Biochemist: Which surface does this minibinder cover? The target is a bacterial DUF402 domain-containing protein.

Target sequence: MKYFEIVEAPEHKYAPRVKNWYGKIDVRDICIKKYPDLPKRELFVIESSEKTIFTDIILFPFLLLSPNVMDVIKMHHERCFYREVILLDQLNGKSELYYLPVFDETEKLLIRNREDLMQEEEVNLKKEIFWIRDSFKRHTIISLELAESLLWREITGLGIKEVKLYTN

Starting binder, 86 residues: MEYSFSLTIYMVKEDGKLDFQVVVDVRSDDGEDRSLLVFIFPSDGSIKPLKPLPILRGSSSARRELLSFLDDVFAFLRRVLERLRR

Co-folded model of the target and the binder:
């Protein structure tokens, strides 16, 4: 066990649903090259209900992390790029602060989830969180060390799936 | 016949208690044998499997690999739970 992908947890179905987001942030701009062009702070109104849970991790429309998660990541990384996002719950009269993180992305690594029993090279990266793009999907990958830190800090909405990484 | 194991861990918090839901997807390389193992790790550290372990066809080495894999997962989660109990 060396790397994990952040995946949907059962609580994710109750996560806040951001409205009208692509009119404010283009998902393609959430990258290191365009990070300076991202708004420093953005406000989104959400669709909510009495069942809505403001989980520490939100995956749609893009990755949003609570301050608790961001604090853990800052303990593992010297530099973190992020912008502030406020989710406004008009129905329940409250708002919550999230961070929109911007991680390094690589196309030089591939994920295998099920077939290979131990034939790929292990990849040693200095980064403990990063993105891998595989076809049309962006995957958020974390190290074992970061996964352990998140698990014992009671992060809600967290799912992690073990993945094997190899060079392309 | 060979088997692959895919681990997923969910953190579930109910009524102030932390549980890990551990899912192991066991698949044969021919796609005909598929099993989903689910374990609950409550915050008190007791491990409770939801179902008996499946019988893997065709190889005692696959069963040993599964048990070794599960031992590694449980050791990792016990370490996490020990930190939570501080």
């Amino acid at each position: 066990m060396k790397y994990f992908e952040i995946v949907e947890a059962p609580e994710h179905k109750y996560a806040p649903r951001v409205k009208n987001w692509y009119g404010k942030i283009d998902v393609r701009d959430i990258c290191i090259k365009k990070y300076p062009d991202l708004p420093k702070r953005e406000l989104f109104v959400i669709e909510s209900s009495e069942k809505t849970i403001f989980t520490d991790i939100i995956l749609f429309p893009f990755l949003l992390l609570s301050p608790n998660v961001m604090d853990v990541i800052k303990m593992h990384h010297e530099r973190c790029f992020y912008r502030e996002v406020i989710l406004l719950d008009q129905l329940n009269g409250k708002s919550e602060l999230y961070y929109l993180p911007v991680f390094d992305e690589t196309e030089k690594l591939l994920i295998r989830n099920r077939e290979d029993l131990m034939q790929e090279e292990e990849v040693n990266l200095k980064k403990e969180i990063f993105w891998i793009r595989d076809s049309f999907k962006r995957h958020t990958i974390i190290s074992l060390e970061l996964a352990e830190s998140l698990l014992w800090r009671e992060i809600t909405g967290l799912g992690i799936k073990e993945v094997k990484l190899y060079t392309n | 016949m060979e088997y692959s194991f895919s681990l997923t861990i969910y953190m579930v918090k109910e009524d102030g208690k932390l549980d890990f839901q551990v899912v192991v997807d066991v698949r044969s390389d021919d796609g005909e044998d598929r099993s989903l193992l689910v374990f609950i790790f409550p915050s008190d550290g007791s491990i409770k499997p939801l179902k008996p372990l499946p019988i893997l066809r065709g190889s005692s080495s696959a069963r040993r690999e599964l048990l070794s894999f599960l031992d590694d997962v449980f050791a990792f989660l016990r370490r996490v739970l020990e930190r939570l109990r501080r």

Structural biologist: It covers an exposed strand, a nearby helix and the loop between them. Structures and binding outcomes alike are predictions, with no experiments behind them. Residues numbered above 100 are the target's, and lower numbers are the binder's unless I say otherwise.

The binder's first strand pairs with the target's, through backbone hydrogen bonds from L7, I9 and M11 to E162, I160 and L158. The binder's helix lies against L144, E148, L151 and W152. Each variant is built on and compared with the best design so far, the incumbent.

Biochemist: What happens with F69N and R86I?

Structural biologist: F69, in the helix, grazes E162, while the terminal R86 has no lasting contact. The pair is predicted to weaken binding. No reliable bound arrangement emerges, and such sparse contacts don't explain why.

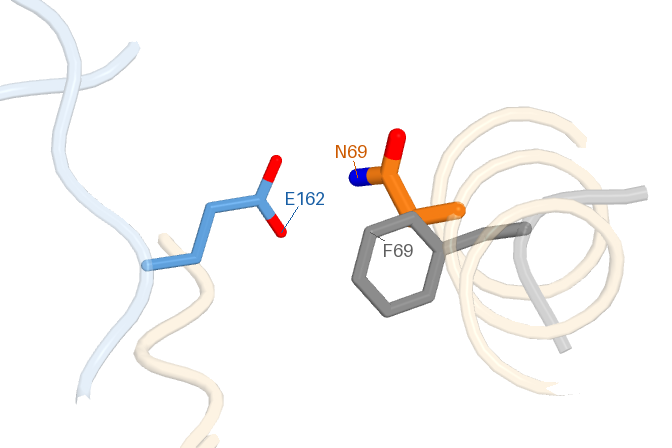
F69N beside target E162, with the old side chain gray, the new one orange and the target's residues blue. Dashes in these pictures mark polar contacts in a single prediction; some don't hold up in repeat predictions, and the text doesn't count them.

Biochemist: And M11S with P49I?

Structural biologist: M11 rests against L151, E154 and I155; P49, in the fourth strand, is off the interface. Predicted binding is improved, making this the incumbent. Serine gives up that packing but keeps the backbone bond to L158, while L18 now meets E154 and V80 meets E148. A smaller residue may let its neighbours settle closer, though P49I could contribute.

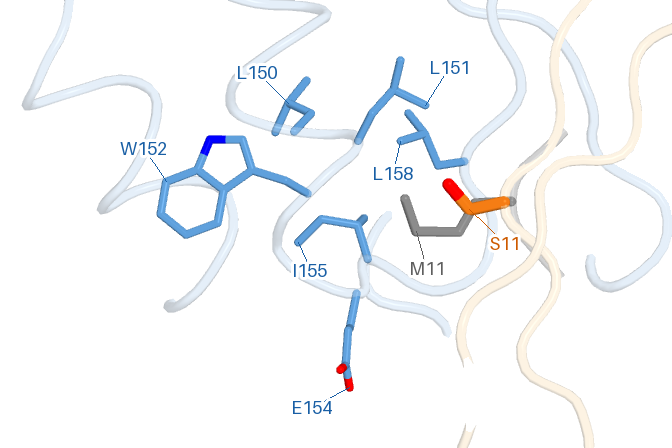
M11S with target L151, E154, I155 and L158.

Biochemist: What about F20N, R79L and L84A?

Structural biologist: F20, on the second strand, contacts L151. In the helix, R79 forms a salt bridge with E148 and L84 leans on W152. Computed binding goes down. A84 still reaches W152, but N20 and L79 only skim their partners, so lost packing and a lost charge pair are plausible costs.

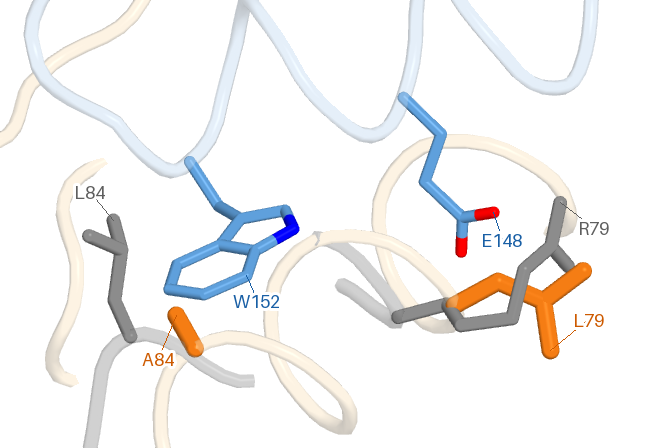
L84A and R79L with target W152 and E148.

Biochemist: How do I9M and D72N fare?

Structural biologist: I9 sits against L151 and I160, and D72, in the helix, brushes the target's M1. These swaps are expected to reduce affinity. Methionine keeps the contacts with I160 but trades L151 for the target's F4, and S11 gains a bond to the I155 backbone. The branched isoleucine may simply fit better.

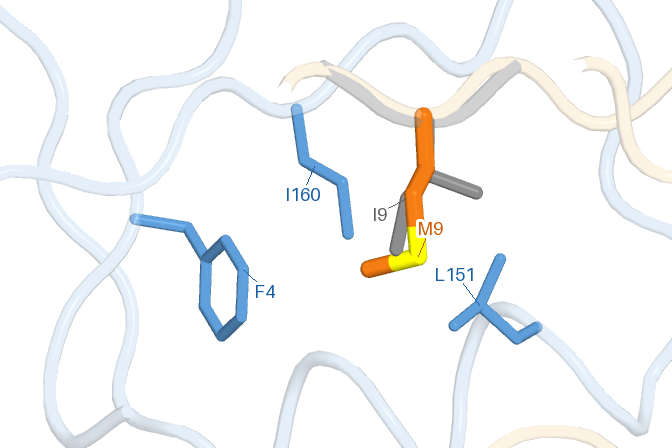
I9M among target F4, L151 and I160.

Biochemist: Suppose L7F, V80A and R83E come together?

Structural biologist: L7 pairs with the E162 backbone, V80 touches E148, L151 and W152, and R83 lies against W152. Predicted binding is sharply reduced, with no dependable placement of the binder. Alanine probably leaves a hydrophobic gap and glutamate may repel E148, but the effects can't be separated.

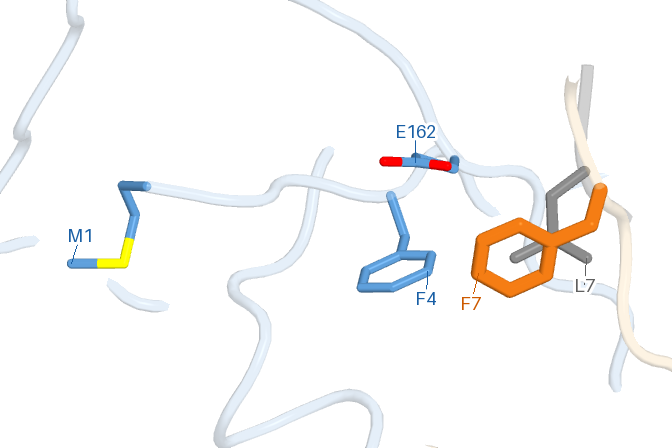
L7F near target M1, F4 and E162.

Biochemist: What do S6N and S11L do?

Structural biologist: S6, on the first strand, just reaches K161, and S11 makes its backbone bond to L158. Computed binding goes down steeply. Yet N6 bonds to the E162 backbone and L11 nestles against L151, I155 and L158, while F76 loses the target's M1. Bulk at position 11 may shift the binder, so added contacts needn't mean a better fit.

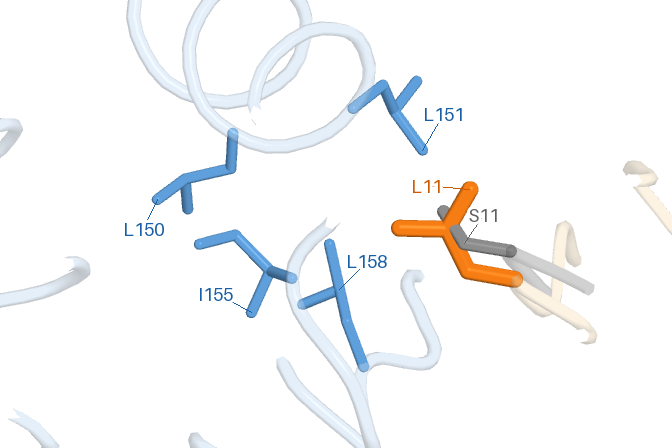
S11L with target L151, I155 and L158.

Biochemist: And F76G plus R83M?

Structural biologist: F76, in the helix, spans the target's M1, L144, E148 and L151, and R83 contacts W152. This is computed to be highly unfavorable, and no trustworthy complex emerges. Glycine removes a broad hydrophobic surface and tends to destabilize helices, a likely cause, although R83M may share the blame.

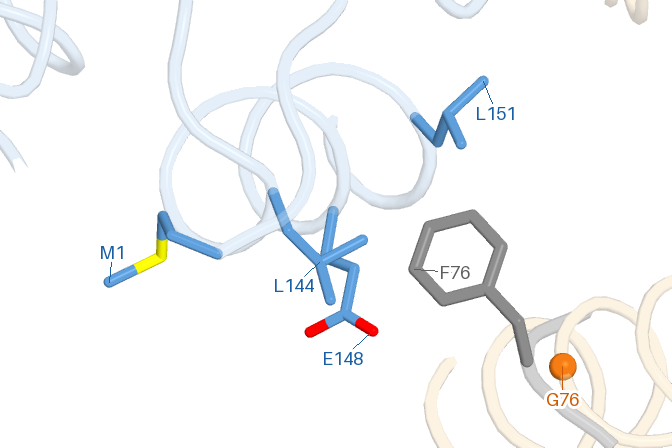
F76G facing target M1, L144, E148 and L151.

Biochemist: What about L18F with L84R?

Structural biologist: L18, on the second strand, touches E154, and L84 touches W152. The variant is predicted to strengthen binding and becomes the incumbent. F18 reaches both E154 and T156. R84 lies along W152 and E154 and hydrogen-bonds to the backbones of L151 and W152. S11 gains packing against L158, while F76 loses the target's M1 and V80 loses E148. Arginine plausibly caps the exposed carbonyls where the target's helix ends, though either swap could supply the gain.

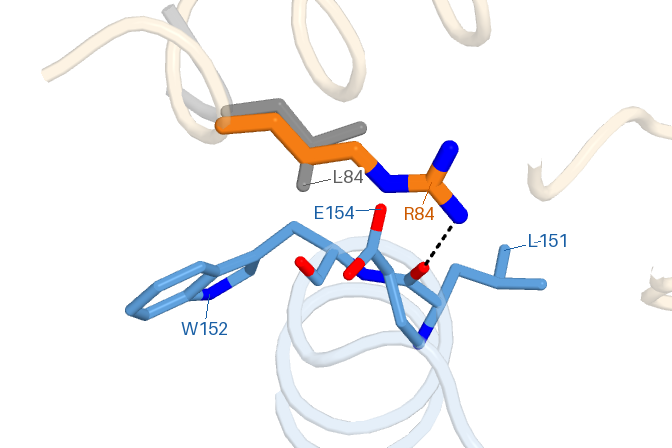
L84R with target L151, W152 and E154.

Biochemist: How about L7F, Y10M and D30L?

Structural biologist: L7 has its backbone bond, Y10 covers the target's A9, P10 and G159, and the loop residue D30 has no regular partner. Predicted binding is reduced. F7 adds packing against the target's F4 and E162, M10 keeps tyrosine's partners, and S11 gains hydrogen bonds. The contacts don't account for the decline.

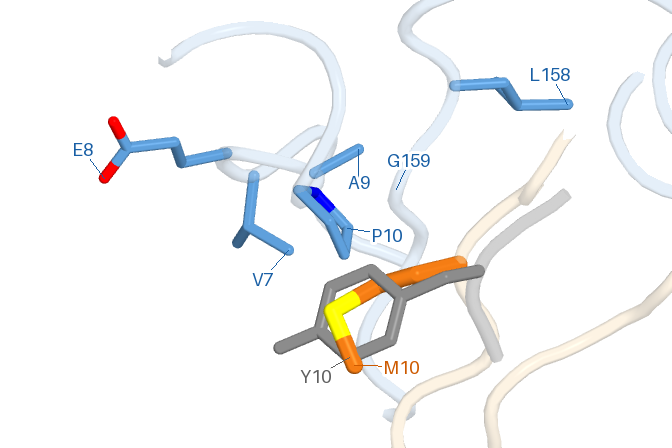
Y10M beside target A9, P10 and G159.

Biochemist: And F20V with R84V?

Structural biologist: F20 rests on L151, and R84 holds the end of the target's helix. Computed binding goes down. V20 loses L151, V84 keeps only its packing against W152, and F18 leaves T156. New contacts from F69 to R114 and F76 to the target's M1 apparently can't make up for the short valines.

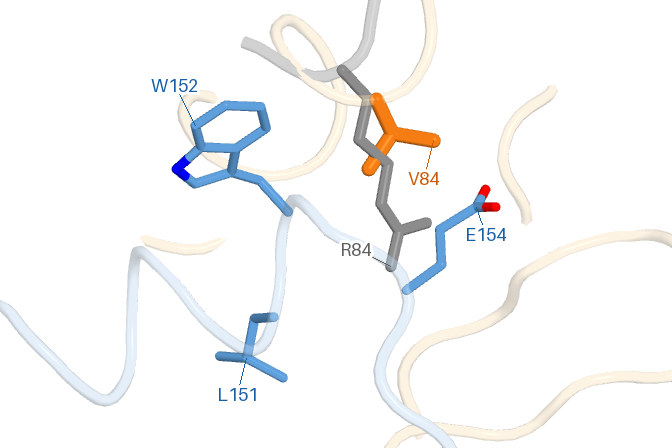
R84V with target L151, W152 and E154.

Biochemist: What follows from F76R and R84A?

Structural biologist: F76 covers L144, E148 and L151, while R84 bonds to the L151 and W152 backbones. The pair is expected to reduce affinity greatly. R76 forms a salt bridge with E148, and A84 hardly reaches W152. A charge pair seems a poor exchange for both aromatic packing and hydrogen bonds.

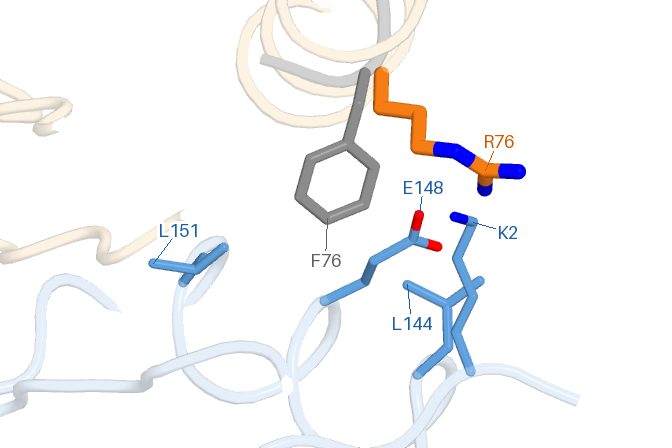
F76R facing target L144, E148 and L151.

Biochemist: What about R27Y and G31Y?

Structural biologist: Neither R27, on the second strand, nor G31, in a loop, engages the target consistently. Predicted binding is essentially unchanged, so the incumbent stays. The tyrosines find no stable partners either, which probably explains it.

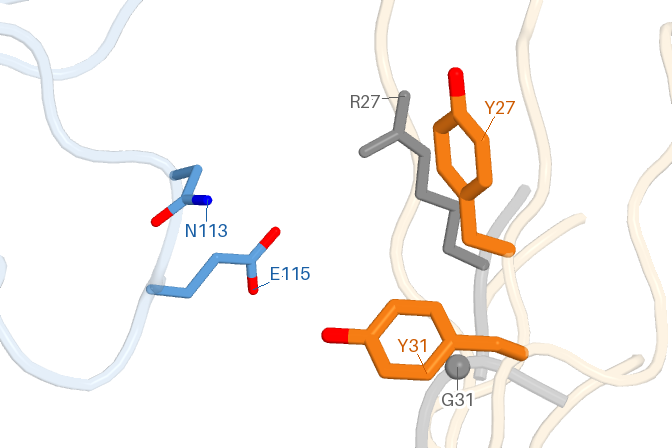
R27Y and G31Y with target N113 and E115.

Biochemist: And Y10R, D29F and R83Y?

Structural biologist: Y10 sits on the target's A9, P10 and G159, the loop residue D29 grazes E115, and R83 contacts W152. Together the swaps are predicted to weaken binding markedly. R10 keeps those partners and bonds to the target's E8 backbone, F29 meets L117, and Y83 stays on W152. S11 trades packing against L158 for another hydrogen bond to it. Nothing here clearly explains so large a drop.

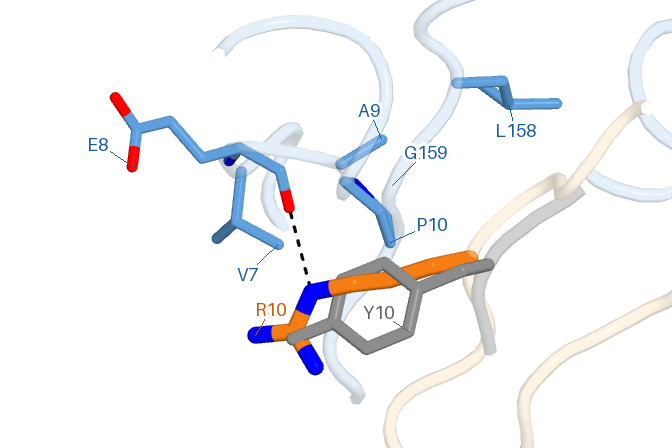
Y10R near target E8, A9, P10 and G159.

Biochemist: How do F18L and L50Q fare?

Structural biologist: F18 touches E154 and T156; L50, in the fourth strand, has no persistent contact. The variant is computed to be unfavorable. L18 reaches only E154, and S11 loses its packing against L158. Reduced coverage of the target's loop may matter, or L50Q may disturb the binder's fold.

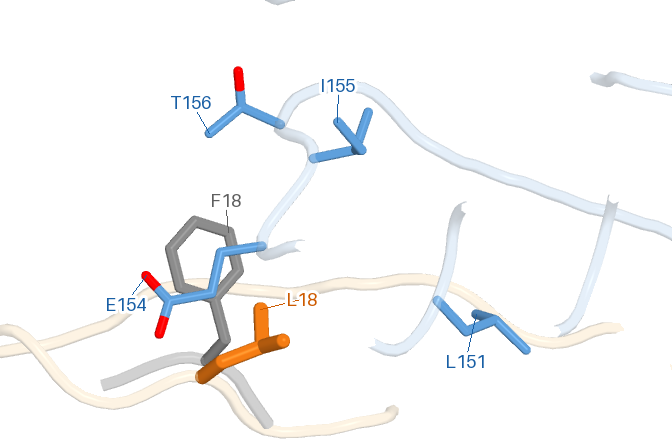
F18L beside target E154 and T156.

Biochemist: What do S11V and R84I do?

Structural biologist: In the incumbent, S11 touches L158 and bonds to the I155 and L158 backbones, while R84 engages L151, W152 and E154. Predicted binding is reduced. V11 keeps the L158 contacts and presses on E154 but lacks the I155 bond. I84 retains only W152, and F76 regains the target's M1. Neither new side chain can donate a hydrogen bond, a likely handicap beside exposed backbone.

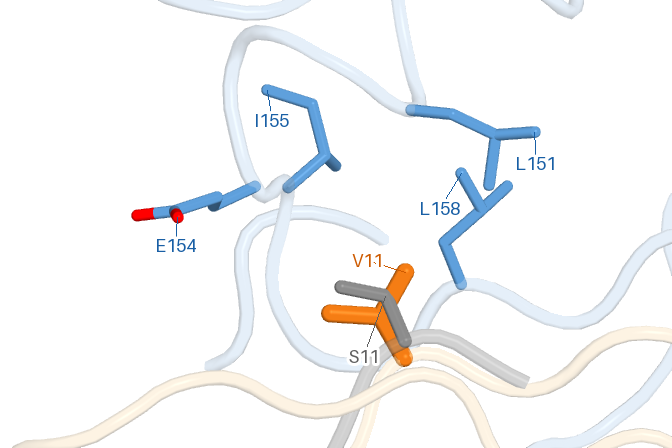
S11V with target E154, I155 and L158.

Biochemist: And S6H with L7T?

Structural biologist: S6 lightly contacts K161 and E162, and L7 pairs with the E162 backbone. Computed binding goes down substantially. H6 brushes N113 instead, and T7 preserves the backbone bond. These modest changes leave the size of the loss unexplained.

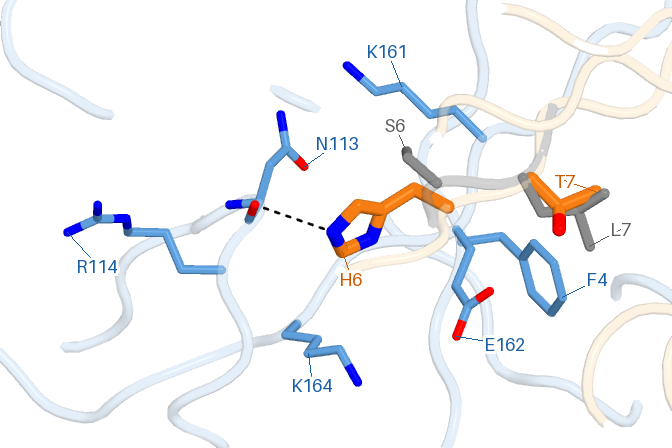
L7T and S6H near target N113, K161 and E162.

Biochemist: What about S6T, S11A and F18Q?

Structural biologist: S6 skims K161 and E162, S11 engages I155 and L158, and F18 lies on E154 and T156. This combination is expected to enhance affinity and becomes the incumbent. T6 settles against K161, A11 keeps just the backbone bond to L158, and Q18 touches E154 while bonding to the E154 and I155 backbones. R84 loses its bond to W152. Threonine suits strands, and glutamine may take over serine's hold on the loop, but no swap is isolated.

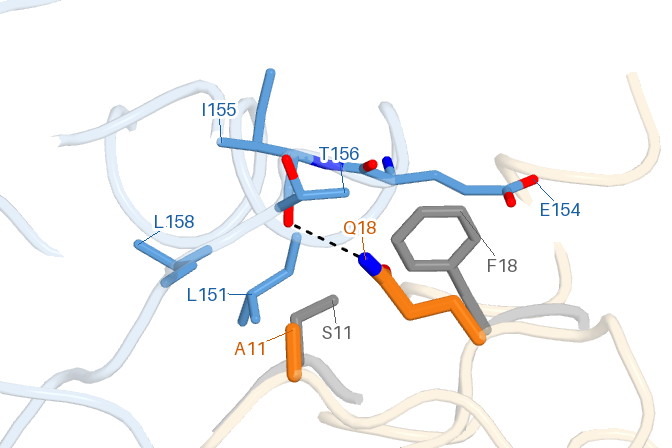
F18Q and S11A with target E154, I155, T156 and L158.

Biochemist: Which design comes out best overall?

Structural biologist: That one, carrying S6T, M11A, L18Q, P49I and L84R relative to the start. Its predicted binding is greatly improved, and its modelled interface is well defined.

Final sequence: MEYSFTLTIYAVKEDGKQDFQVVVDVRSDDGEDRSLLVFIFPSDGSIKILKPLPILRGSSSARRELLSFLDDVFAFLRRVLERRRR

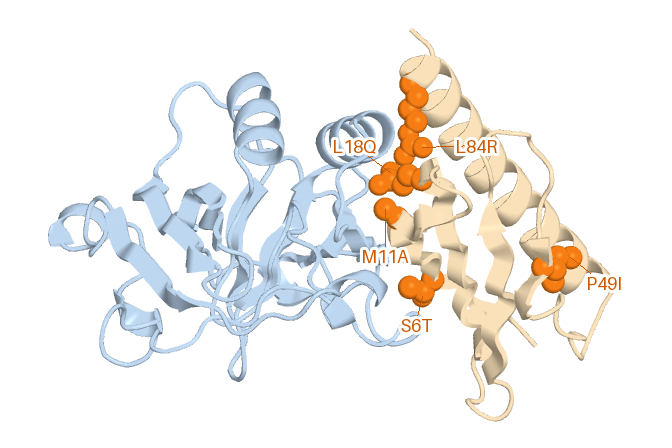
The final complex, with the target pale blue, the binder pale orange and side chains that differ from the start as orange spheres.

Biochemist: So what does this target want from a binder?

Structural biologist: The predictions favor a strand whose positions 7, 9 and 11 pair with the backbones of E162, I160 and L158. Along it, they favor threonine at 6 beside K161, isoleucine at 9, tyrosine at 10 over the target's A9 and P10, and a small residue at 11. The target's helix is best covered by hydrophobic F20, F76 and V80, with R79 and R83 pairing with E148. Where that helix turns into a loop, long hydrogen-bond donors, Q18 and R84, reach exposed backbone.

Because the swaps come in groups, each preference is an inference. Still, the predictions argue against bulk at 11, removing the rings at 20 and 76, replacing the arginines at 79, 83 and 84, and assuming that an extra contact is always a gain.